# Fitting a minibinder to Jun a 3

The surface this binder covers on Jun a 3.0101, a pathogenesis-related 5 protein from Juniperus ashei, is mostly strands and loops, with acidic side chains set among small nonpolar patches. All structures and outcomes here come from computation, and none is a measurement.

Target sequence: VKFDIKNQCGYTVWAAGLPGGGKRLDQGQTWTVNLAAGTASARFWGRTGCTFDASGKGSCQTGDCGGQLSCTVSGAVPATLAEYTQSDQDYYDVSLVDGFNIPLAINPTNAQCTAPACKADINAVCPSELKVDGGCNSACNVFKTDQYCCRNAYVDNCPATNYSKIFKNQCPQAYSYAKDDTATFACASGTDYSIVFCP

Starting binder, a helical chain of 91 residues: ENNYEPTPEAKAIIKEMGRKIHLFLKEVNYFHRQFPDLEELKEYIEYIRPKMMKMRDELLKKIKLEEDKEAFLEIFNRFAGMFERDIAEYL

Predicted complex (target, then binder):
């Protein structure tokens, strides 16, 4: 399956993928990533405020993956995620469970399939207790409670909270907390995708 | 066998199964990313496995034709195997 990852932001985004690695995208640039058949739990995100040397070592303000240009580990929170699994169908979502940094859309090439997006700049409405430079953490990222993280007594009964509703009101098609499962979409196998930062 | 085509009703139930297994994988993936304690992750996986089996049994009851039940179970076993392979990367 092919993913065309495009930066439409007015700033440079260092795209990241697990699998896939990473690539600097200046405004308007595209990175093509081909995922193997049967790939599960693939993640794409954008990193901001990065500096890398010639060997691909450095750091990012948001989404940093162990200081590597080409990611081999998950990015630091907060970061807006595009998530993908190829199974009997393709399953994909835009997720704010790990917080927000960059608006993001997933566009299947199959026009019959839903193209979820988070187009709002959640940083502009981020509660001060969740705010970081360049991003907005989820309540789970900050407070680590069973309720916000859907753990223990909340595994089977985890309702939206006042914090997750802030995210959901801005981006109704995105996961706003771990059990917000109406935000998972499916598309027939054999589809390709684009991911757009700042859609 | 390889050419068998389930009924439309069974196909819909098989799609529902695929979605539910995907959501179980997302739950384990999320747990692993937020709570890296390996023993807690193992306990959570042990909690998820019976839920997956219960989901399988509940959906299977909705299928009427034996060939559709056989197709469902074959696909479930394949996806459960993929689930186990995928979560093994966290351990």
């Amino acid at each position: 399956v092919k993913f065309d990852i495009k930066n439409q932001c007015g700033y440079t985004v260092w795209a990241a993928g697990l699998p896939g690695g990473g690539k600097r995208l200046d405004q308007g640039q595209t990175w093509t990533v081909n995922l193997a058949a049967g790939t599960a739990s693939a993640r794409f995100w954008g990193r901001t405020g990065c500096t890398f040397d010639a060997s691909g070592k450095g750091s990012c303000q948001t989404g940093d993956c162990g200081g590597q240009l080409s990611c081999t580990v998950s990015g630091a929170v907060p970061a807006t995620l595009a998530e993908y699994t190829q199974s009997d169908q393709d399953y994909y979502d835009v997720s704010l469970v790990d917080g927000f940094n960059i608006p993001l859309a997933i566009n299947p090439t199959n026009a019959q399939c839903t193209a979820p997006a988070c187009k709002a700049d959640i940083n502009a409405v981020c509660p001060s207790e969740l705010k970081v430079d360049g991003g907005c953490n989820s309540a789970c990222n900050v407070f680590k409670t069973d309720q916000y993280c859907c753990r223990n007594a909340y595994v089977d009964n985890c309702p939206a909270t006042n914090y997750s509703k802030i995210f959901k009101n801005q981006c109704p098609q995105a996961y706003s907390y771990a059990k917000d499962d109406t935000a998972t979409f499916a598309c027939a196998s054999g589809t390709d995708y684009s991911i757009v930062f700042c859609p | 066998e390889n050419n068998y085509e389930p009924t439309p009703e069974a196909k819909a139930i098989i799609k529902e199964m695929g979605r539910k297994i995907h959501l179980f994988l997302k739950e384990v993936n999320y747990f692993h990313r937020q709570f890296p304690d390996l023993e807690e992750l193992k306990e959570y996986i042990e909690y998820i496995r019976p839920k997956m089996m219960k989901m399988r049994d509940e959906l299977l009851k909705k299928i009427k034709l034996e060939e559709d039940k056989e197709a469902f179970l074959e696909i479930f076993n394949r996806f459960a195997g993929m689930f186990e392979r995928d979560i093994a990367e966290y351990l």

Each variant is made from the running best and compared with it. Residues belong to the binder unless marked as the target's.

## Variant 1

R33, on helix 1, forms salt bridges with target E83 and D98, while loop residue F35 rests on target C149 and R151. Would R to Y at position 33 and F to Y at position 35 make the binder better?

Probably not; it looks far worse. The binder shifts, with Y33 lying along target S74 to V77 and Y35 hydrogen-bonding to target R151. Fitting a bulky ring where the salt bridges were may be the cost, though neither mutation is tested alone.

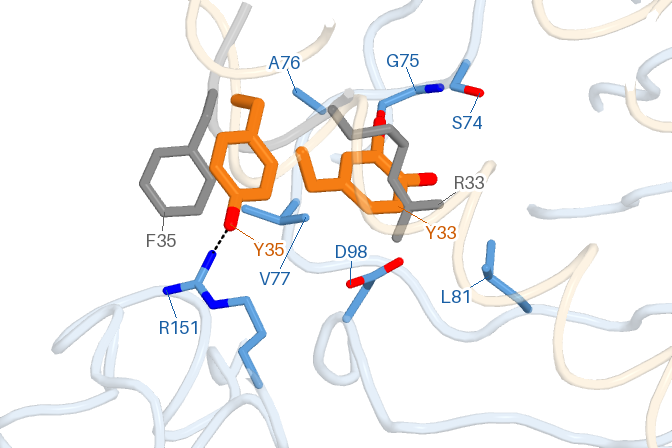
R to Y at position 33 and F to Y at position 35 near target D98 and R151, with the old binder overlaid on the new pose (old side chains gray, new orange, target blue). Each close-up shows one of several predicted models, with close polar atoms joined by dashes; a bond that most other predictions lack is treated as absent in the text.

## Variant 2

Beside R33 and its salt bridges, Q34 hydrogen-bonds to target D98. Does R to N at position 33 with Q to D at position 34 disrupt association?

No, predicted association is about the same. In a shifted pose, N33 hydrogen-bonds to target D98 and D34 pairs with target R151, perhaps offsetting the lost bridges.

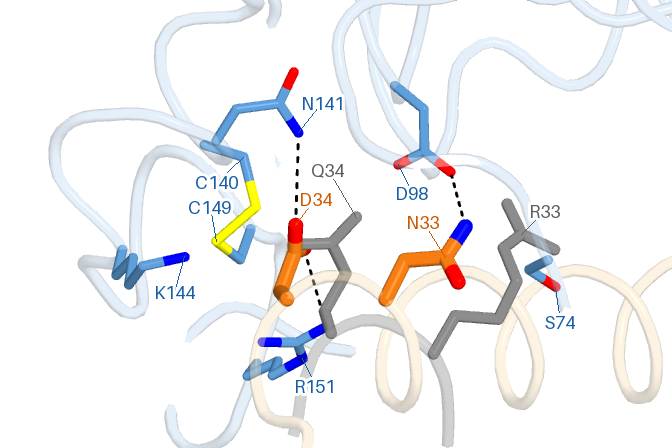
R to N at position 33 and Q to D at position 34, with target D98, N141 and R151.

## Variant 3

F79, on helix 3, leans on target D88. True or false: F to L at position 79 changes binding very little.

False; predicted binding improves, and this becomes the running best. L79 touches the same residue, so the contacts leave the gain unexplained.

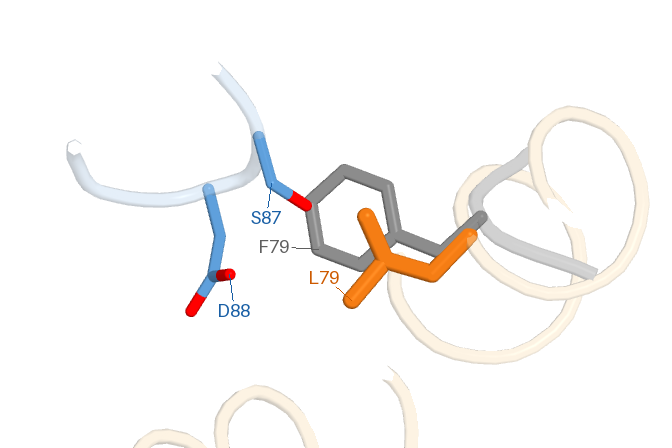
F to L at position 79, beside target S87 and D88.

## Variant 4

On helix 1, H22 meets target T85 and Y91, and E27 pairs with target K179. Y47, on helix 2, contacts target V155 and D156. How do H to W at position 22, E to W at position 27 and Y to V at position 47 change affinity?

They probably lower it. W22 keeps the histidine's partners, W27 lies against target C150 and K179, and V47 has no lasting contact. Losing both a salt bridge and the tyrosine's reach is a plausible cause.

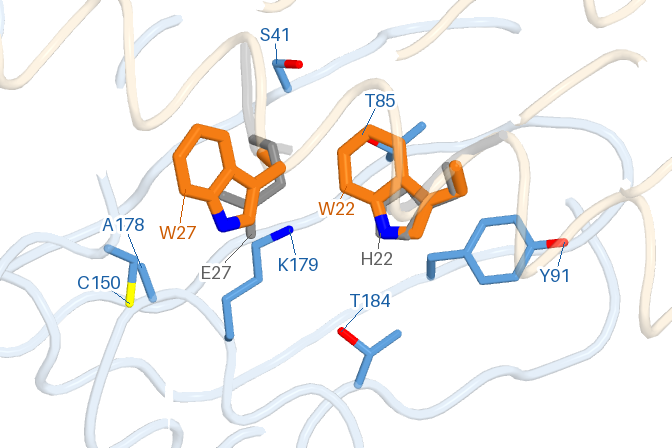
H to W at position 22 and E to W at position 27, with target T85, Y91 and K179.

## Variant 5

Y30, on helix 1, covers target V97 and A178. What's the binding outcome of Y to V at position 30?

A predicted reduction. V30 reaches only target V97, and the pose shifts. Valine's branched side chain, which suits helices poorly, may seat this stretch less well.

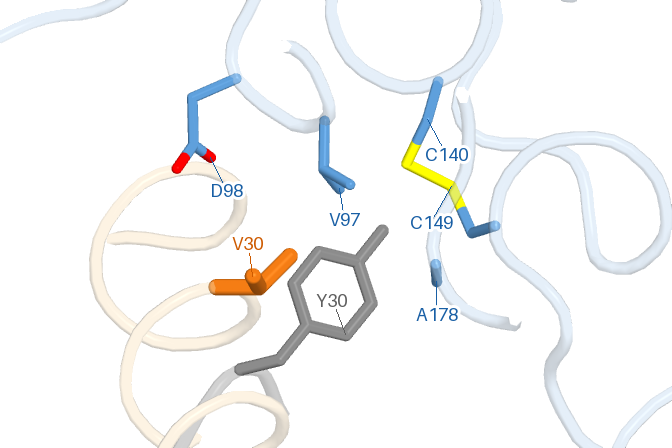
Y to V at position 30, near target V97 and A178.

## Variant 6

Y44, on helix 2, touches target V155, while E89, on helix 3, has no steady partner. Would Y to F at position 44 and E to K at position 89 make the binder better?

Probably yes, slightly, and both are carried forward. F44 keeps the contact and K89 grazes target A40. Phenylalanine may suit the nonpolar valine, or lysine the acidic surface; their shares cannot be separated.

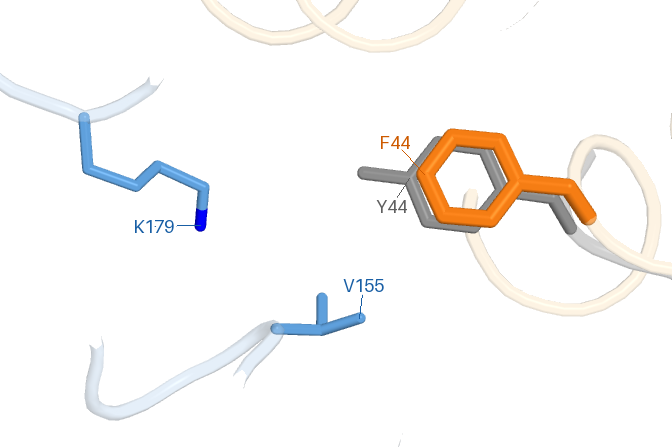
Y to F at position 44, with target V155 and K179.

## Variant 7

L23, on helix 1, sits against target D181, Y30 against target V97 and A178, and F44 against target V155. Do L to T at position 23, Y to F at position 30 and F to L at position 44 disrupt association?

Yes, it is predicted to weaken. T23 keeps its partner, F30 adds target C140 and C149, and L44 loses steady contact. R19 also gives up hydrogen bonds to target Y91 and D181, which may contribute.

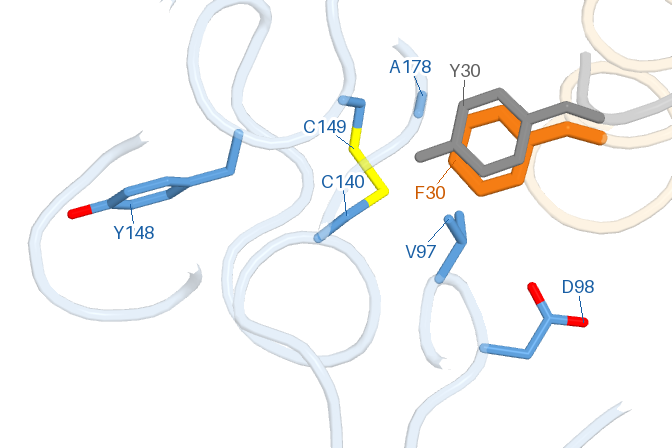
Y to F at position 30, among target V97, C140, C149 and A178.

## Variant 8

M82, on helix 3, rests on target S87. True or false: M to K at position 82 changes binding very little.

False; modelled binding deteriorates sharply. K82 finds no stable partner, and H22, F35 and Y47 each lose a contact. In this setting, an unpaired charge may unsettle the wider interface.

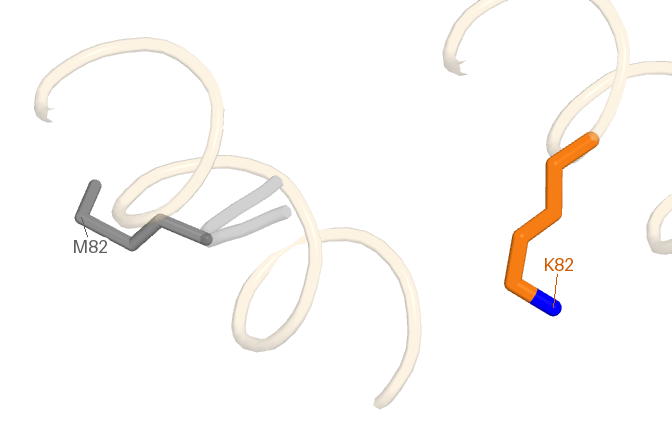
M to K at position 82, with the old binder overlaid on the new pose.

## Variant 9

L23 lies against target D181. How does L to Q at position 23 change affinity?

It probably lowers it. Q23 hydrogen-bonds to target Y175, D181 and the A178 backbone, but R19 loses its backbone bond to target Y91. The new bonds may not repay the cost of stripping water from a polar amide.

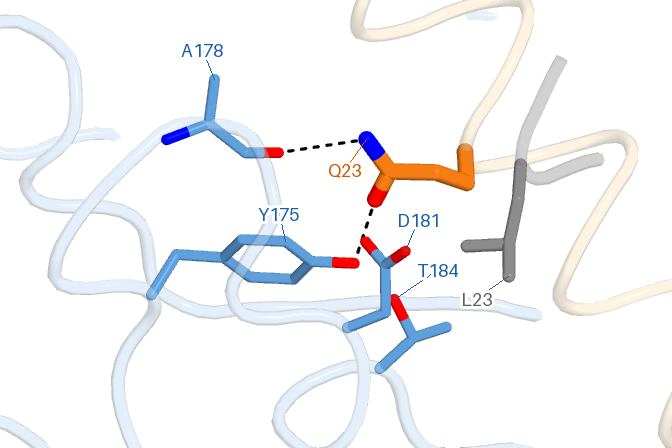
L to Q at position 23, with target Y175, A178 and D181.

## Variant 10

H22 touches target T85 and Y91, and F44 touches target V155. What's the binding outcome of H to I at position 22 with F to V at position 44?

No meaningful shift is predicted. I22 keeps both partners and adds target S87, while V44 falls out of contact. The effects may cancel, or both may be small.

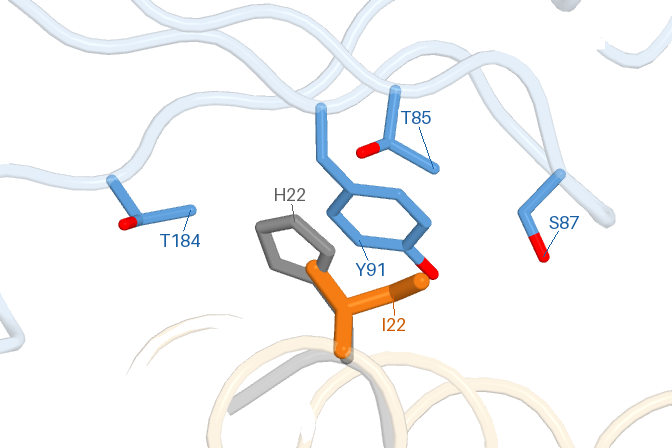
H to I at position 22, near target T85, S87 and Y91.

## Variant 11

On helix 1, K15 leans on target Q89 and N29 hydrogen-bonds to target S41; M82 meets target S87. Would K to L at position 15, N to T at position 29 and M to K at position 82 make the binder better?

Probably, yes, and all three join the running best. L15 stays on target Q89, and T29 both bonds to and presses against target S41. K82 now hydrogen-bonds to the backbone of target G38 and Q86. Since this lysine fares badly alone, its companions may help place it within reach of those carbonyls.

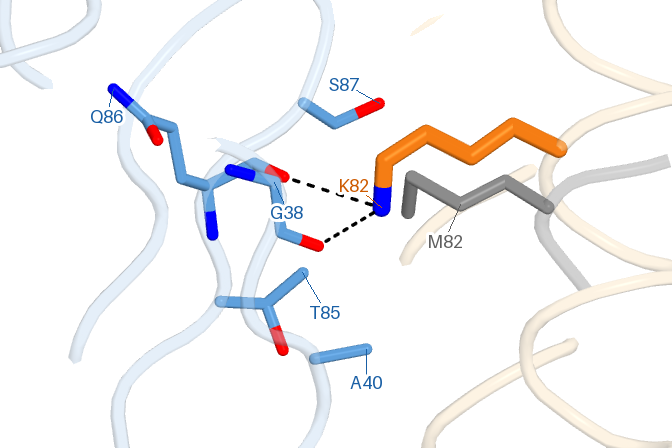
M to K at position 82, with target G38, Q86 and S87.

## Variant 12

Y30 covers target V97 and A178, and F35 rests on target R151. Does Y to D at position 30 with F to D at position 35 disrupt association?

No, computed association hardly moves. Yet D30 sits near the like charge of target E83, D35 has no steady partner, and salt bridges to target D93 and D98 disappear. The contacts do not explain this tolerance.

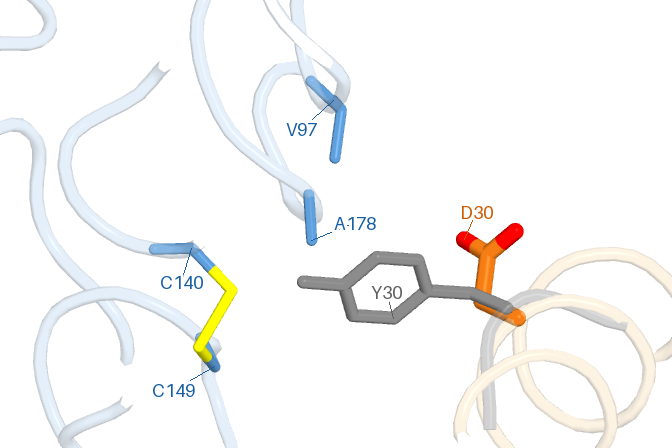
Y to D at position 30, with target V97 and A178.

## Variant 13

H22 meets target T85 and Y91, K82 bonds to the backbone of target G38 and Q86, and K89 to that of target A40. True or false: H to Y at position 22, K to N at position 82 and K to L at position 89 leave binding essentially unchanged.

False, narrowly; predicted binding slips slightly. Y22 adds target T184, but N82 and L89 make no lasting contact. The lost lysine hydrogen bonds are a likely reason.

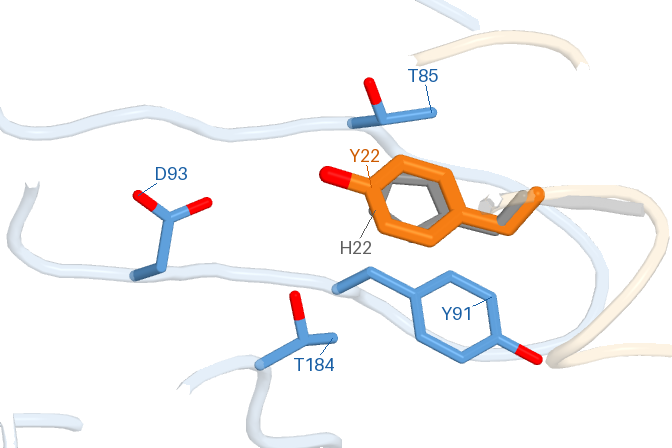
H to Y at position 22, near target T85, Y91 and T184.

## Variant 14

L15 rests on target Q89. How does L to M at position 15 change affinity?

It probably leaves it unchanged. M15 only brushes target Q89 and Y91, suggesting that close packing here matters little.

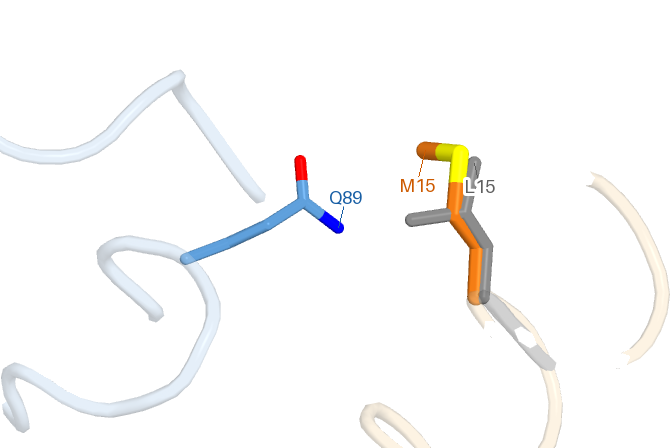
L to M at position 15, beside target Q89.

## Variant 15

R19, on helix 1, lies against target Y91 and T184 and hydrogen-bonds to both and to target D181. What's the binding outcome of R to Y at position 19?

No meaningful shift is expected. Y19 keeps everything except the bond to the backbone of target T184, so the positive charge appears dispensable.

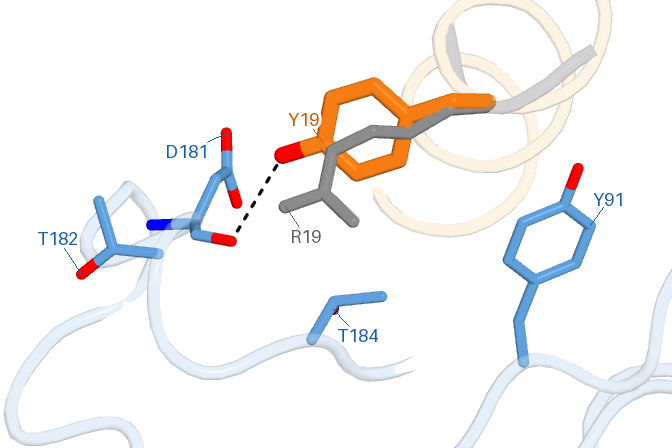
R to Y at position 19, with target Y91, D181 and T184.

## What does this target want from a binder?

The overall best is variant 11: ENNYEPTPEAKAIILEMGRKIHLFLKEVTYFHRQFPDLEELKEFIEYIRPKMMKMRDELLKKIKLEEDKEAFLEIFNRLAGKFERDIAKYL

It carries L15, T29, F44, L79, K82 and K89. Its interface is confidently modelled, and its predicted binding is far better than the start's.

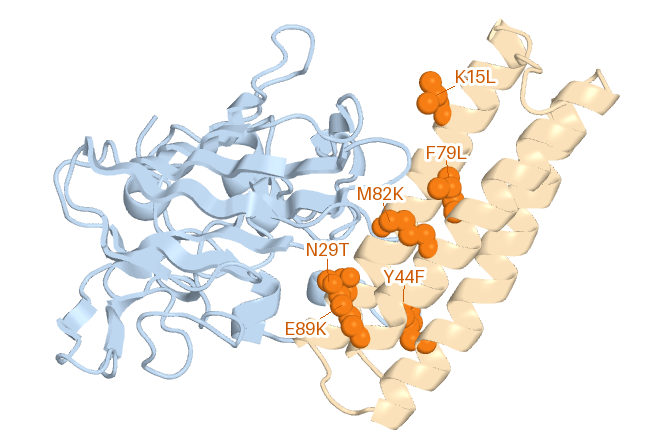
The final complex, with the target pale blue, the binder pale orange and side chains that differ from the start as orange spheres.

The predictions favor an interface carried by helix 1. K26 and R33 offer positive charge to target E83, D93 and D98, while E27 answers target K179. Leucine is preferred to glutamine at position 23. Position 19 takes arginine or tyrosine, and position 15 leucine or methionine. Tyrosine beats valine at position 30, although aspartate is tolerated alongside D35.

On helix 2, the favored design sets aromatic rings at positions 44 and 47 against target V155, though valine at 44 passes alongside I22. On helix 3, the predictions prefer leucine at 79 and lysines that reach the target backbone at 82 and 89, with K82 favored only when introduced with L15 and T29.

They argue against adding K82 alone, against paired tyrosines at 33 and 35, and against tryptophans at 22 and 27 combined with valine at 47. Extra hydrogen bonds alone do not ensure better predicted binding, so each side chain is best judged together with the rest of the interface.